A lone tryptophan sits on a strand of small nuclear ribonucleoprotein E, in a site that also takes in a leucine-bearing strand and a nearby helix. This protein is the target of a helical minibinder of 88 residues.

Target sequence: MAYRGQGQKVQKVMVQPINLIFRYLQNRSRIQVWLYEQVNMRIEGCIIGFDEYMNLVLDDAEEIHLKTKSRKQLGRIMLKGDNITLLQSVMN

Starting binder: PGPAELAAIAAMNPEELIEYLKELLHELQRLIKEDGAEAEEQAEEVIDRAEAVLEELQKNDEEEVQDDAQLIFYFLNRNKNKLRRKYQ

Here is the predicted structure of the unmutated complex.
């Protein structure tokens, strides 16, 4: 870090990504969720609810097994924010 | 990250930076679950690389790129805290 004299990034460092997550909810975006406890599996679904702790309610959720690429239908689930490693849009 | 790696990072476009960052986060996820001094050291190195990639990505002023970087930065910090608590 520390080149171009940009030592001022700290002020925005923890702008909560609530606005980004709210956008996913409004657009009914399908997202993929990485889990701390499960490296070989991810959860995919549409956000229909969330809170300030990143607890998520996903609809039409699927388990995605990374090695086999198989999918298991889960329906509507809640994910605890503490187990979430990353969220990303699936609209690739 | 060494001078050669920093040069390689500086040569990447935003899409490449984001993909590399996701690869680093995936590796970090794996390393945090492993135990031992070697896993801790490797996780710290991955974090250092991820931070360098984020710094380069943040030079791009497109809103979409900054939004992606902000989300990844938030989760990277959460993973750093998990690692710190594990080895404290």
């Amino acid at each position: 870090m520390a080149y171009r004299g940009q030592g001022q990034k700290v002020q925005k460092v923890m702008v909560q990504p609530i606005n980004l997550i709210f956008r996913y909810l409004q657009n009914r975006s399908r997202i993929q969720v990485w889990l701390y406890e499960q490296v070989n599996m991810r959860i995919e679904g549409c956000i229909i609810g969330f809170d300030e702790y990143m607890n998520l309610v996903l609809d039409d959720a699927e388990e995605i097994h990374l090695k086999t690429k198989s999918r298991k239908q889960l329906g509507r689930i809640m994910l605890k924010g503490d187990n979430i490693t990353l969220l990303q849009s699936v609209m690739n | 990250p060494g001078p050669a790696e920093l040069a390689a990072i500086a040569a990447m476009n935003p899409e490449e930076l984001i993909e590399y960052l996701k690869e680093l986060l995936h590796e970090l996820q794996r390393l945090i679950k492993e135990d031992g001094a070697e896993a801790e050291e490797q996780a710290e190195e991955v974090i250092d690389r991820a931070e360098a990639v984020l710094e380069e990505l943040q030079k791009n002023d497109e809103e979409e790129v900054q939004d992606d970087a902000q989300l990844i930065f938030y989760f990277l910090n959460r993973n750093k805290n998990k690692l710190r608590r594990k080895y404290q």

Every structure here, and every verdict on whether a change strengthens, weakens or maintains binding, is computed rather than measured. Each variant is made from the running best and compared with it.

## D67M

On binder helix 4, D67 lies against target L20 and forms a salt bridge with R23. What happens with methionine there?

The change is predicted to be harmful, so the starting design stays. No reliable pose emerges, but losing the negative partner of target R23 is a plausible cause.

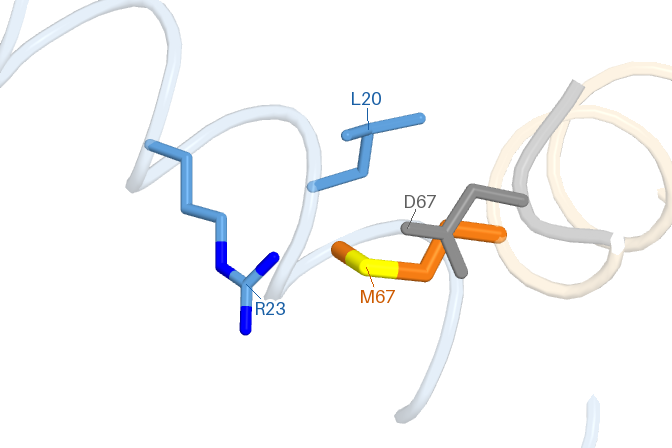
D67M near target L20 and R23, with the old side chain gray, the new one orange and target residues blue. Here and below, any dashes link polar atoms that lie close in one sampled model; the description keeps to bonds found in a majority of the models.

## E64Q/F73A

In helix 4, E64 has no lasting target contact and F73 only grazes target V13. Does replacing both matter?

Together they are predicted to be very helpful, and this variant becomes the running best. Q64 brushes target S89, while A73 has no steady partner. The binder shifts, gaining hydrogen bonds to target T85 and Q88 and losing its links to D82. The new seating may explain the gain, though neither change can be credited alone.

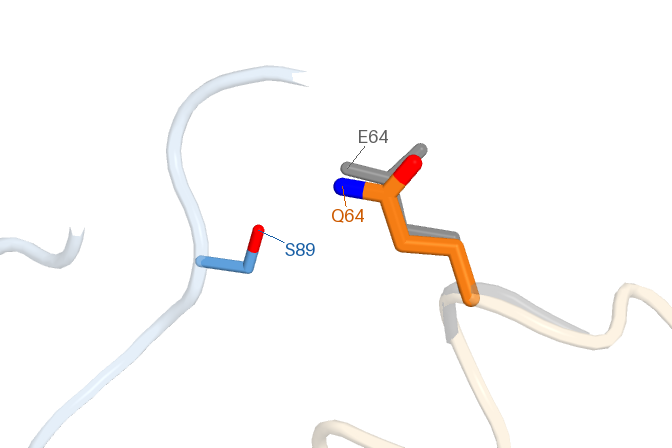
E64Q beside target S89, with the old binder laid onto the new pose.

## I72V

Binder I72, on helix 4, rests against target L86. How does a side chain one carbon smaller fare?

Valine is predicted to be very harmful and is dropped. It no longer holds contact with target L86, suggesting that this nonpolar packing needs isoleucine's reach.

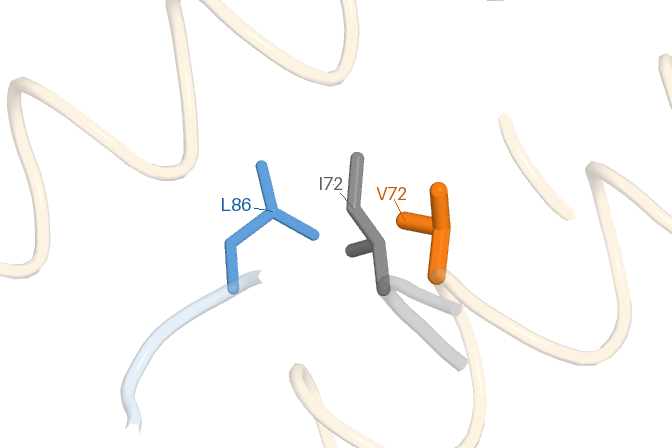
I72V beside target L86.

## D61F/Q70A

Binder D61 lies in a loop without steady target contact, and Q70 on helix 4 skims target Q16 and P17. What follows when both become nonpolar?

The pair is predicted to be strongly harmful and is not kept. F61 finds no partner, A70 grazes target V15, and the pose shifts. These contacts do not show which change is responsible.

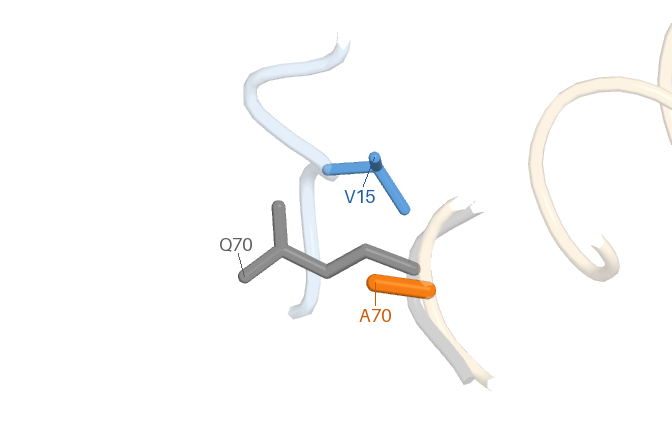
Q70A near target V15, with the old binder laid onto the new pose.

## L71V/R78P

On helix 4, L71 packs against target L20 and L87, while R78 hydrogen-bonds to the target backbone at G81 and I84. Can valine and proline stand in?

This variant is predicted to be very harmful and is set aside. Its pose is uncertain. Proline may disrupt the helix, and valine may leave a gap between the target's leucines, but the effects cannot be separated.

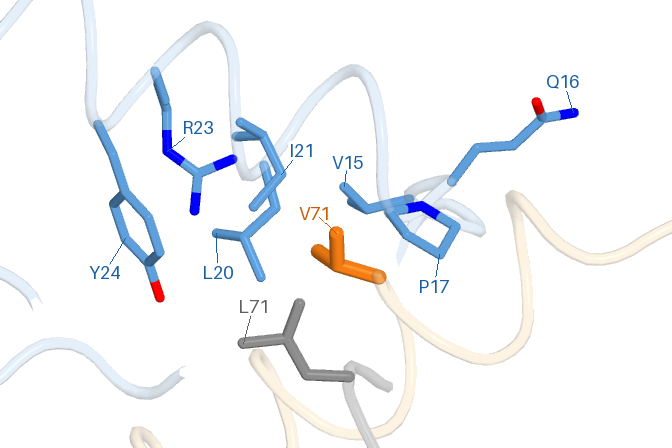
L71V near target P17, L20 and I21, with the variant laid onto the earlier design's pose.

## Q64R/D67I

Binder Q64 lightly touches target S89, and D67 meets target L20 and pairs with R23. What do arginine and isoleucine do here?

They are predicted to be highly harmful, leaving the running best in place. R64 lies against target S89 and M91, and I67 against R23 and Y24. The salt bridge is gone, which fits the D67M result, although the added positive charge may also contribute.

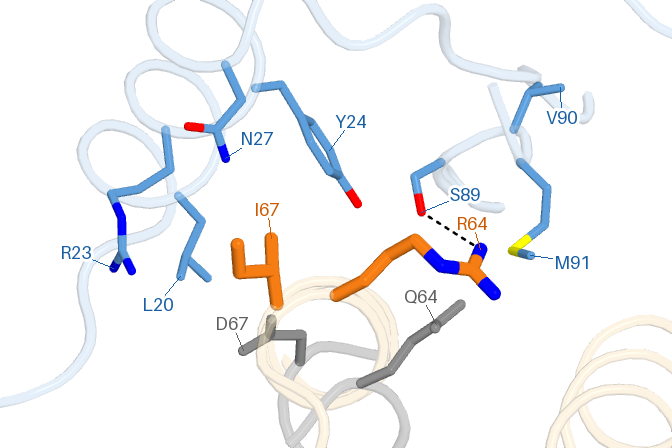
Q64R/D67I with target L20, R23, Y24, S89 and M91.

## L21V

L21, on binder helix 2, makes no steady contact with the target. Does valine make a difference?

The change is predicted to be helpful and is carried forward. V21 has no steady target contact either, so the interface does not explain the gain.

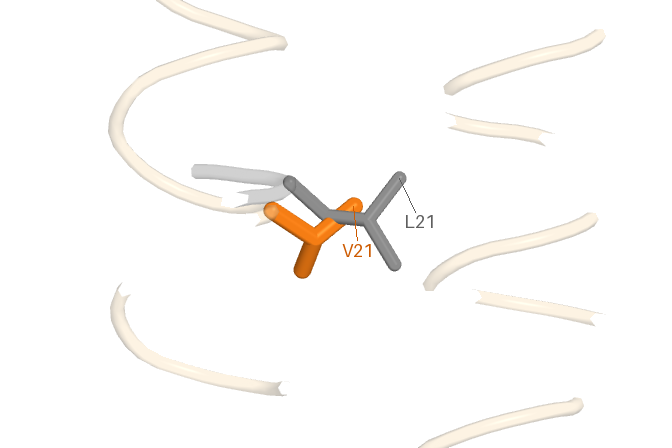
L21V, with no target residue close enough to be drawn.

## R78K

In the running best, R78 donates a hydrogen bond to the backbone of target G81. How does lysine compare?

Lysine is predicted to be harmless but no better, so arginine stays. K78 keeps that bond and adds a salt bridge with target D82, which apparently brings little net benefit.

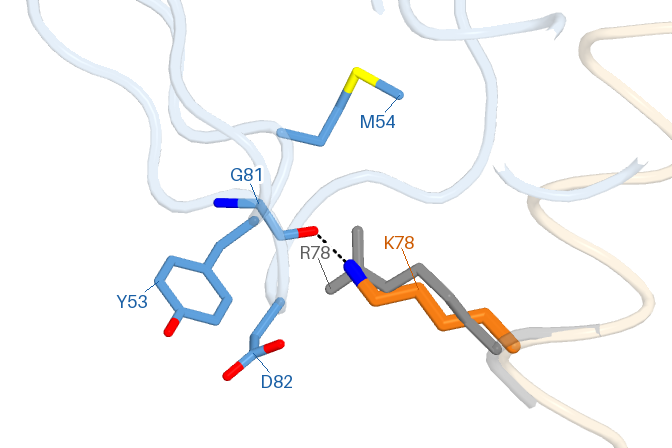
R78K with target Y53, M54, G81 and D82.

## K22G

On helix 2, K22 lies against target W34 and L86, close to the positively charged R42. What comes of removing its side chain?

Glycine is predicted to be helpful and joins the running best. G22 only skims target W34, T85 and L86, but binder E19 now reaches W34, I18 meets target Q88, and H26 bonds to the backbone of target L35. Relief of charge repulsion and of crowding around the tryptophan are both plausible reasons.

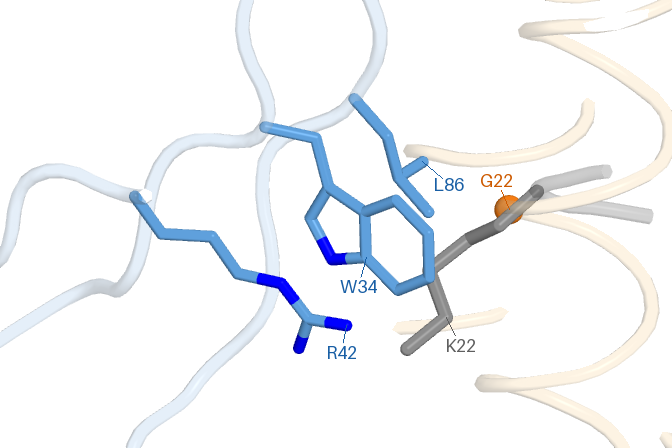
K22G with target W34, R42 and L86.

## F75L

F75, on helix 4, sits against target M54 and the stretch from I84 to L87. Is leucine enough?

The swap is predicted to be harmless, though it is not adopted. L75 retains target I84 and L86, and new contacts appear elsewhere, suggesting that an aromatic ring is not essential.

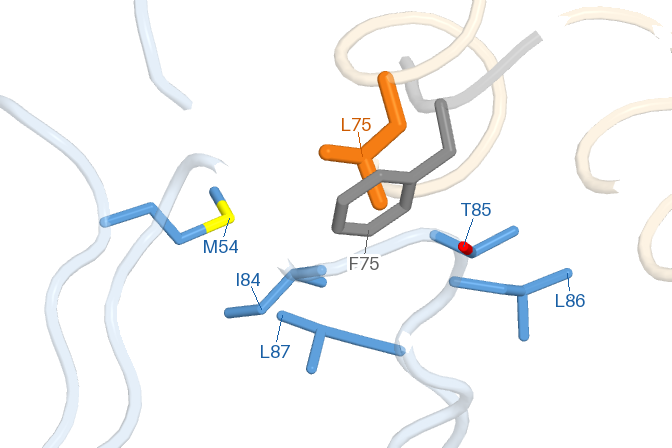
F75L with target M54 and I84 through L87.

## D67E/R78H

Binder D67 touches target L20 and pairs with R23, while binder R78 bonds to the target backbone at G81 and I84. What if they become glutamate and histidine?

The combination is predicted to be harmless, and the running best is unchanged. E67 keeps both contacts and adds a hydrogen bond to target Y24, while H78 loses steady contact. Preserving the acid probably matters, and the arginine's bonds are either dispensable or offset by the glutamate.

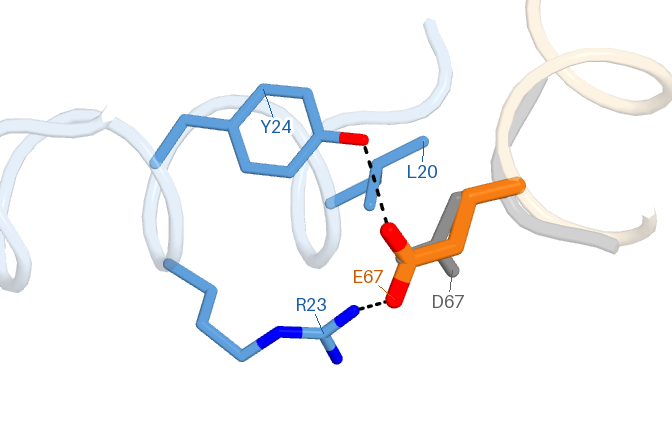
D67E with target L20, R23 and Y24.

## I18T/F75Y

I18, on helix 2, leans on target Q88, and F75 covers target M54 and I84 through L87. How do two hydroxyl-bearing replacements fare?

Predicted to be harmless, they offer no gain and are not kept. T18 still meets target Q88, and Y75 still spans I84 through L87, so largely preserved packing is the likely explanation.

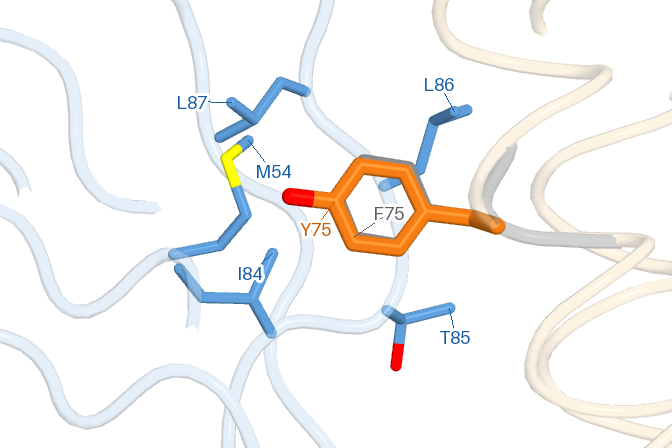
F75Y with target M54 and I84 through L87.

## F75V

Can valine take over from binder F75 against target M54 and I84 through L87?

This change is predicted to be very harmful, and phenylalanine stays. V75 only grazes target I84 and T85. It is probably too short to fill the space, and its branching next to the backbone suits a helix poorly.

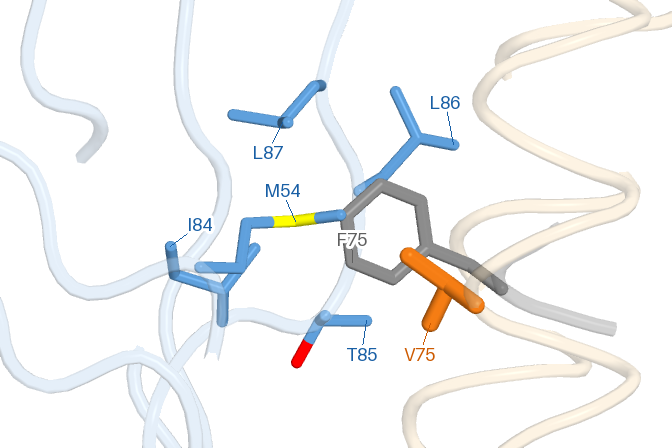
F75V with target M54 and I84 through L87.

## A73Y

A73, on helix 4, just brushes target M14. What happens when a ring returns to this position?

Tyrosine is predicted to be harmless, with alanine retained. Y73 also merely brushes target M14, so its extra bulk seems to add little to the interface.

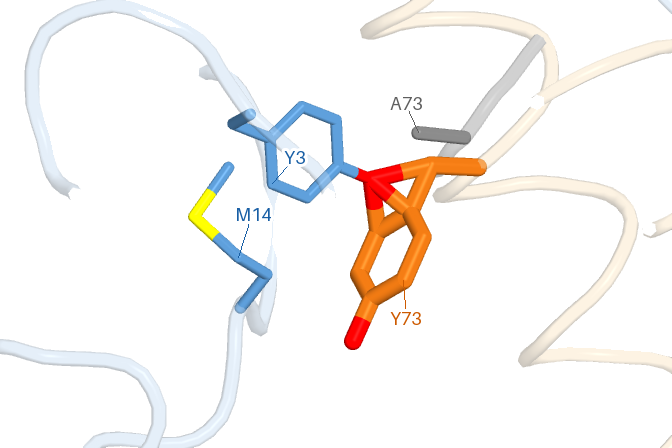
A73Y with target Y3 and M14.

## H26Q

On helix 2, H26 contacts target W34, V39 and T85 and hydrogen-bonds to the backbone of L35. How does glutamine do?

The change is predicted to be harmless and is not carried forward. Q26 stays against target W34 and bonds to the backbone of Q38 instead, perhaps an even trade.

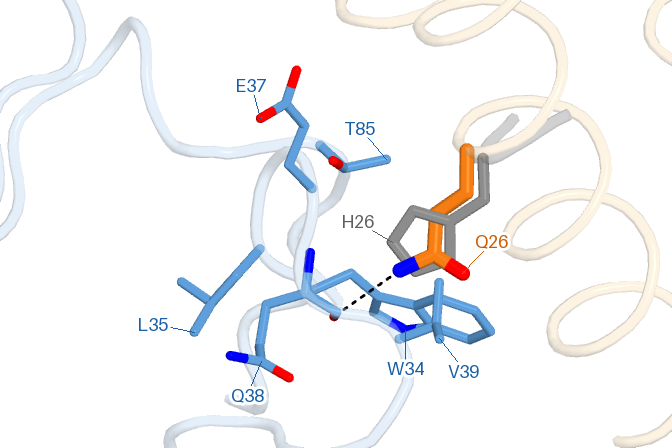
H26Q with target W34, L35, Q38, V39 and T85.

## F75I

What does isoleucine do in place of binder F75, which lies across target M54 and I84 through L87?

It is predicted to be harmful, so F75 remains. I75 touches target M54, T85 and L86 but misses I84 and L87. Since the equally sized leucine is tolerated, shape is the likelier problem: like valine, isoleucine branches next to the backbone.

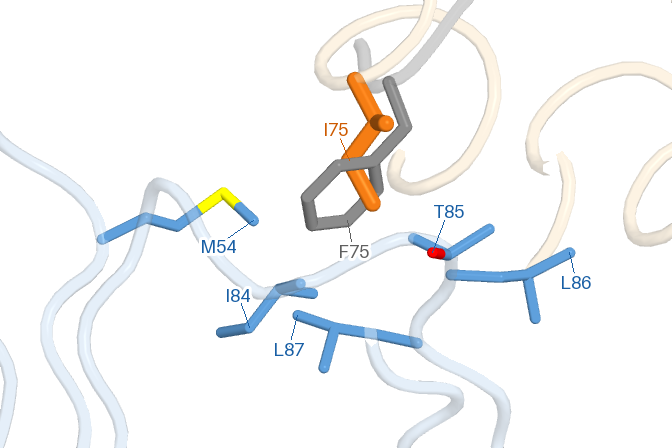
F75I with target M54 and I84 through L87.

## E19Q

E19, on helix 2, rests on target W34 and forms a salt bridge with R42. Does neutralizing it matter?

Glutamine is predicted to be harmless, and the running best stands. Q19 keeps target W34 and hydrogen-bonds to R42 and Q88, which may make up for the lost charge pair.

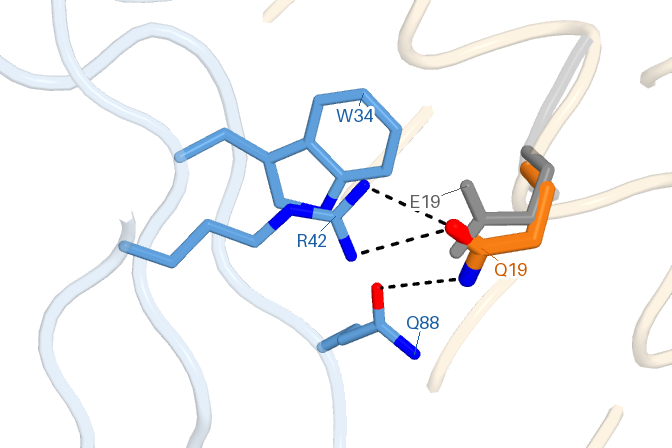
E19Q with target W34, R42 and Q88.

## What the predictions favor

The best design overall carries L21V/K22G/E64Q/F73A and is predicted to be far better than the start, with a confidently modelled interface.

Final binder: PGPAELAAIAAMNPEELIEYVGELLHELQRLIKEDGAEAEEQAEEVIDRAEAVLEELQKNDEEQVQDDAQLIAYFLNRNKNKLRRKYQ

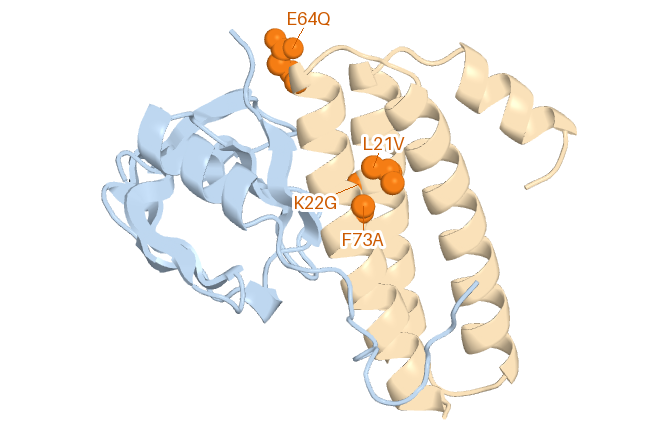
The whole final complex, with the target pale blue, the binder pale orange and side chains that differ from the start as orange spheres.

On binder helix 4, the predictions favor a nonpolar core: L71 against target L20 and L87, I72 reaching target L86, and phenylalanine, tyrosine or leucine at position 75 over the stretch around target I84 and L86. Binder Y74 covers target M14 through P17 and M54, though it is never varied. An acid at binder position 67 suits target R23, while position 78 accepts arginine or lysine.

On helix 2, they favor glycine over lysine at position 22, near target W34 and R42. The flanking positions take polar side chains that can also pack against the tryptophan: glutamate or glutamine at 19, and histidine or glutamine at 26. Binder V21 and the Q64/A73 pair are favored too, for less clear reasons.

The changes to avoid are valine at binder position 72, valine or isoleucine at 75, and loss of the acid at 67. D61F/Q70A and L71V/R78P are also disfavored, though each is judged only as a pair.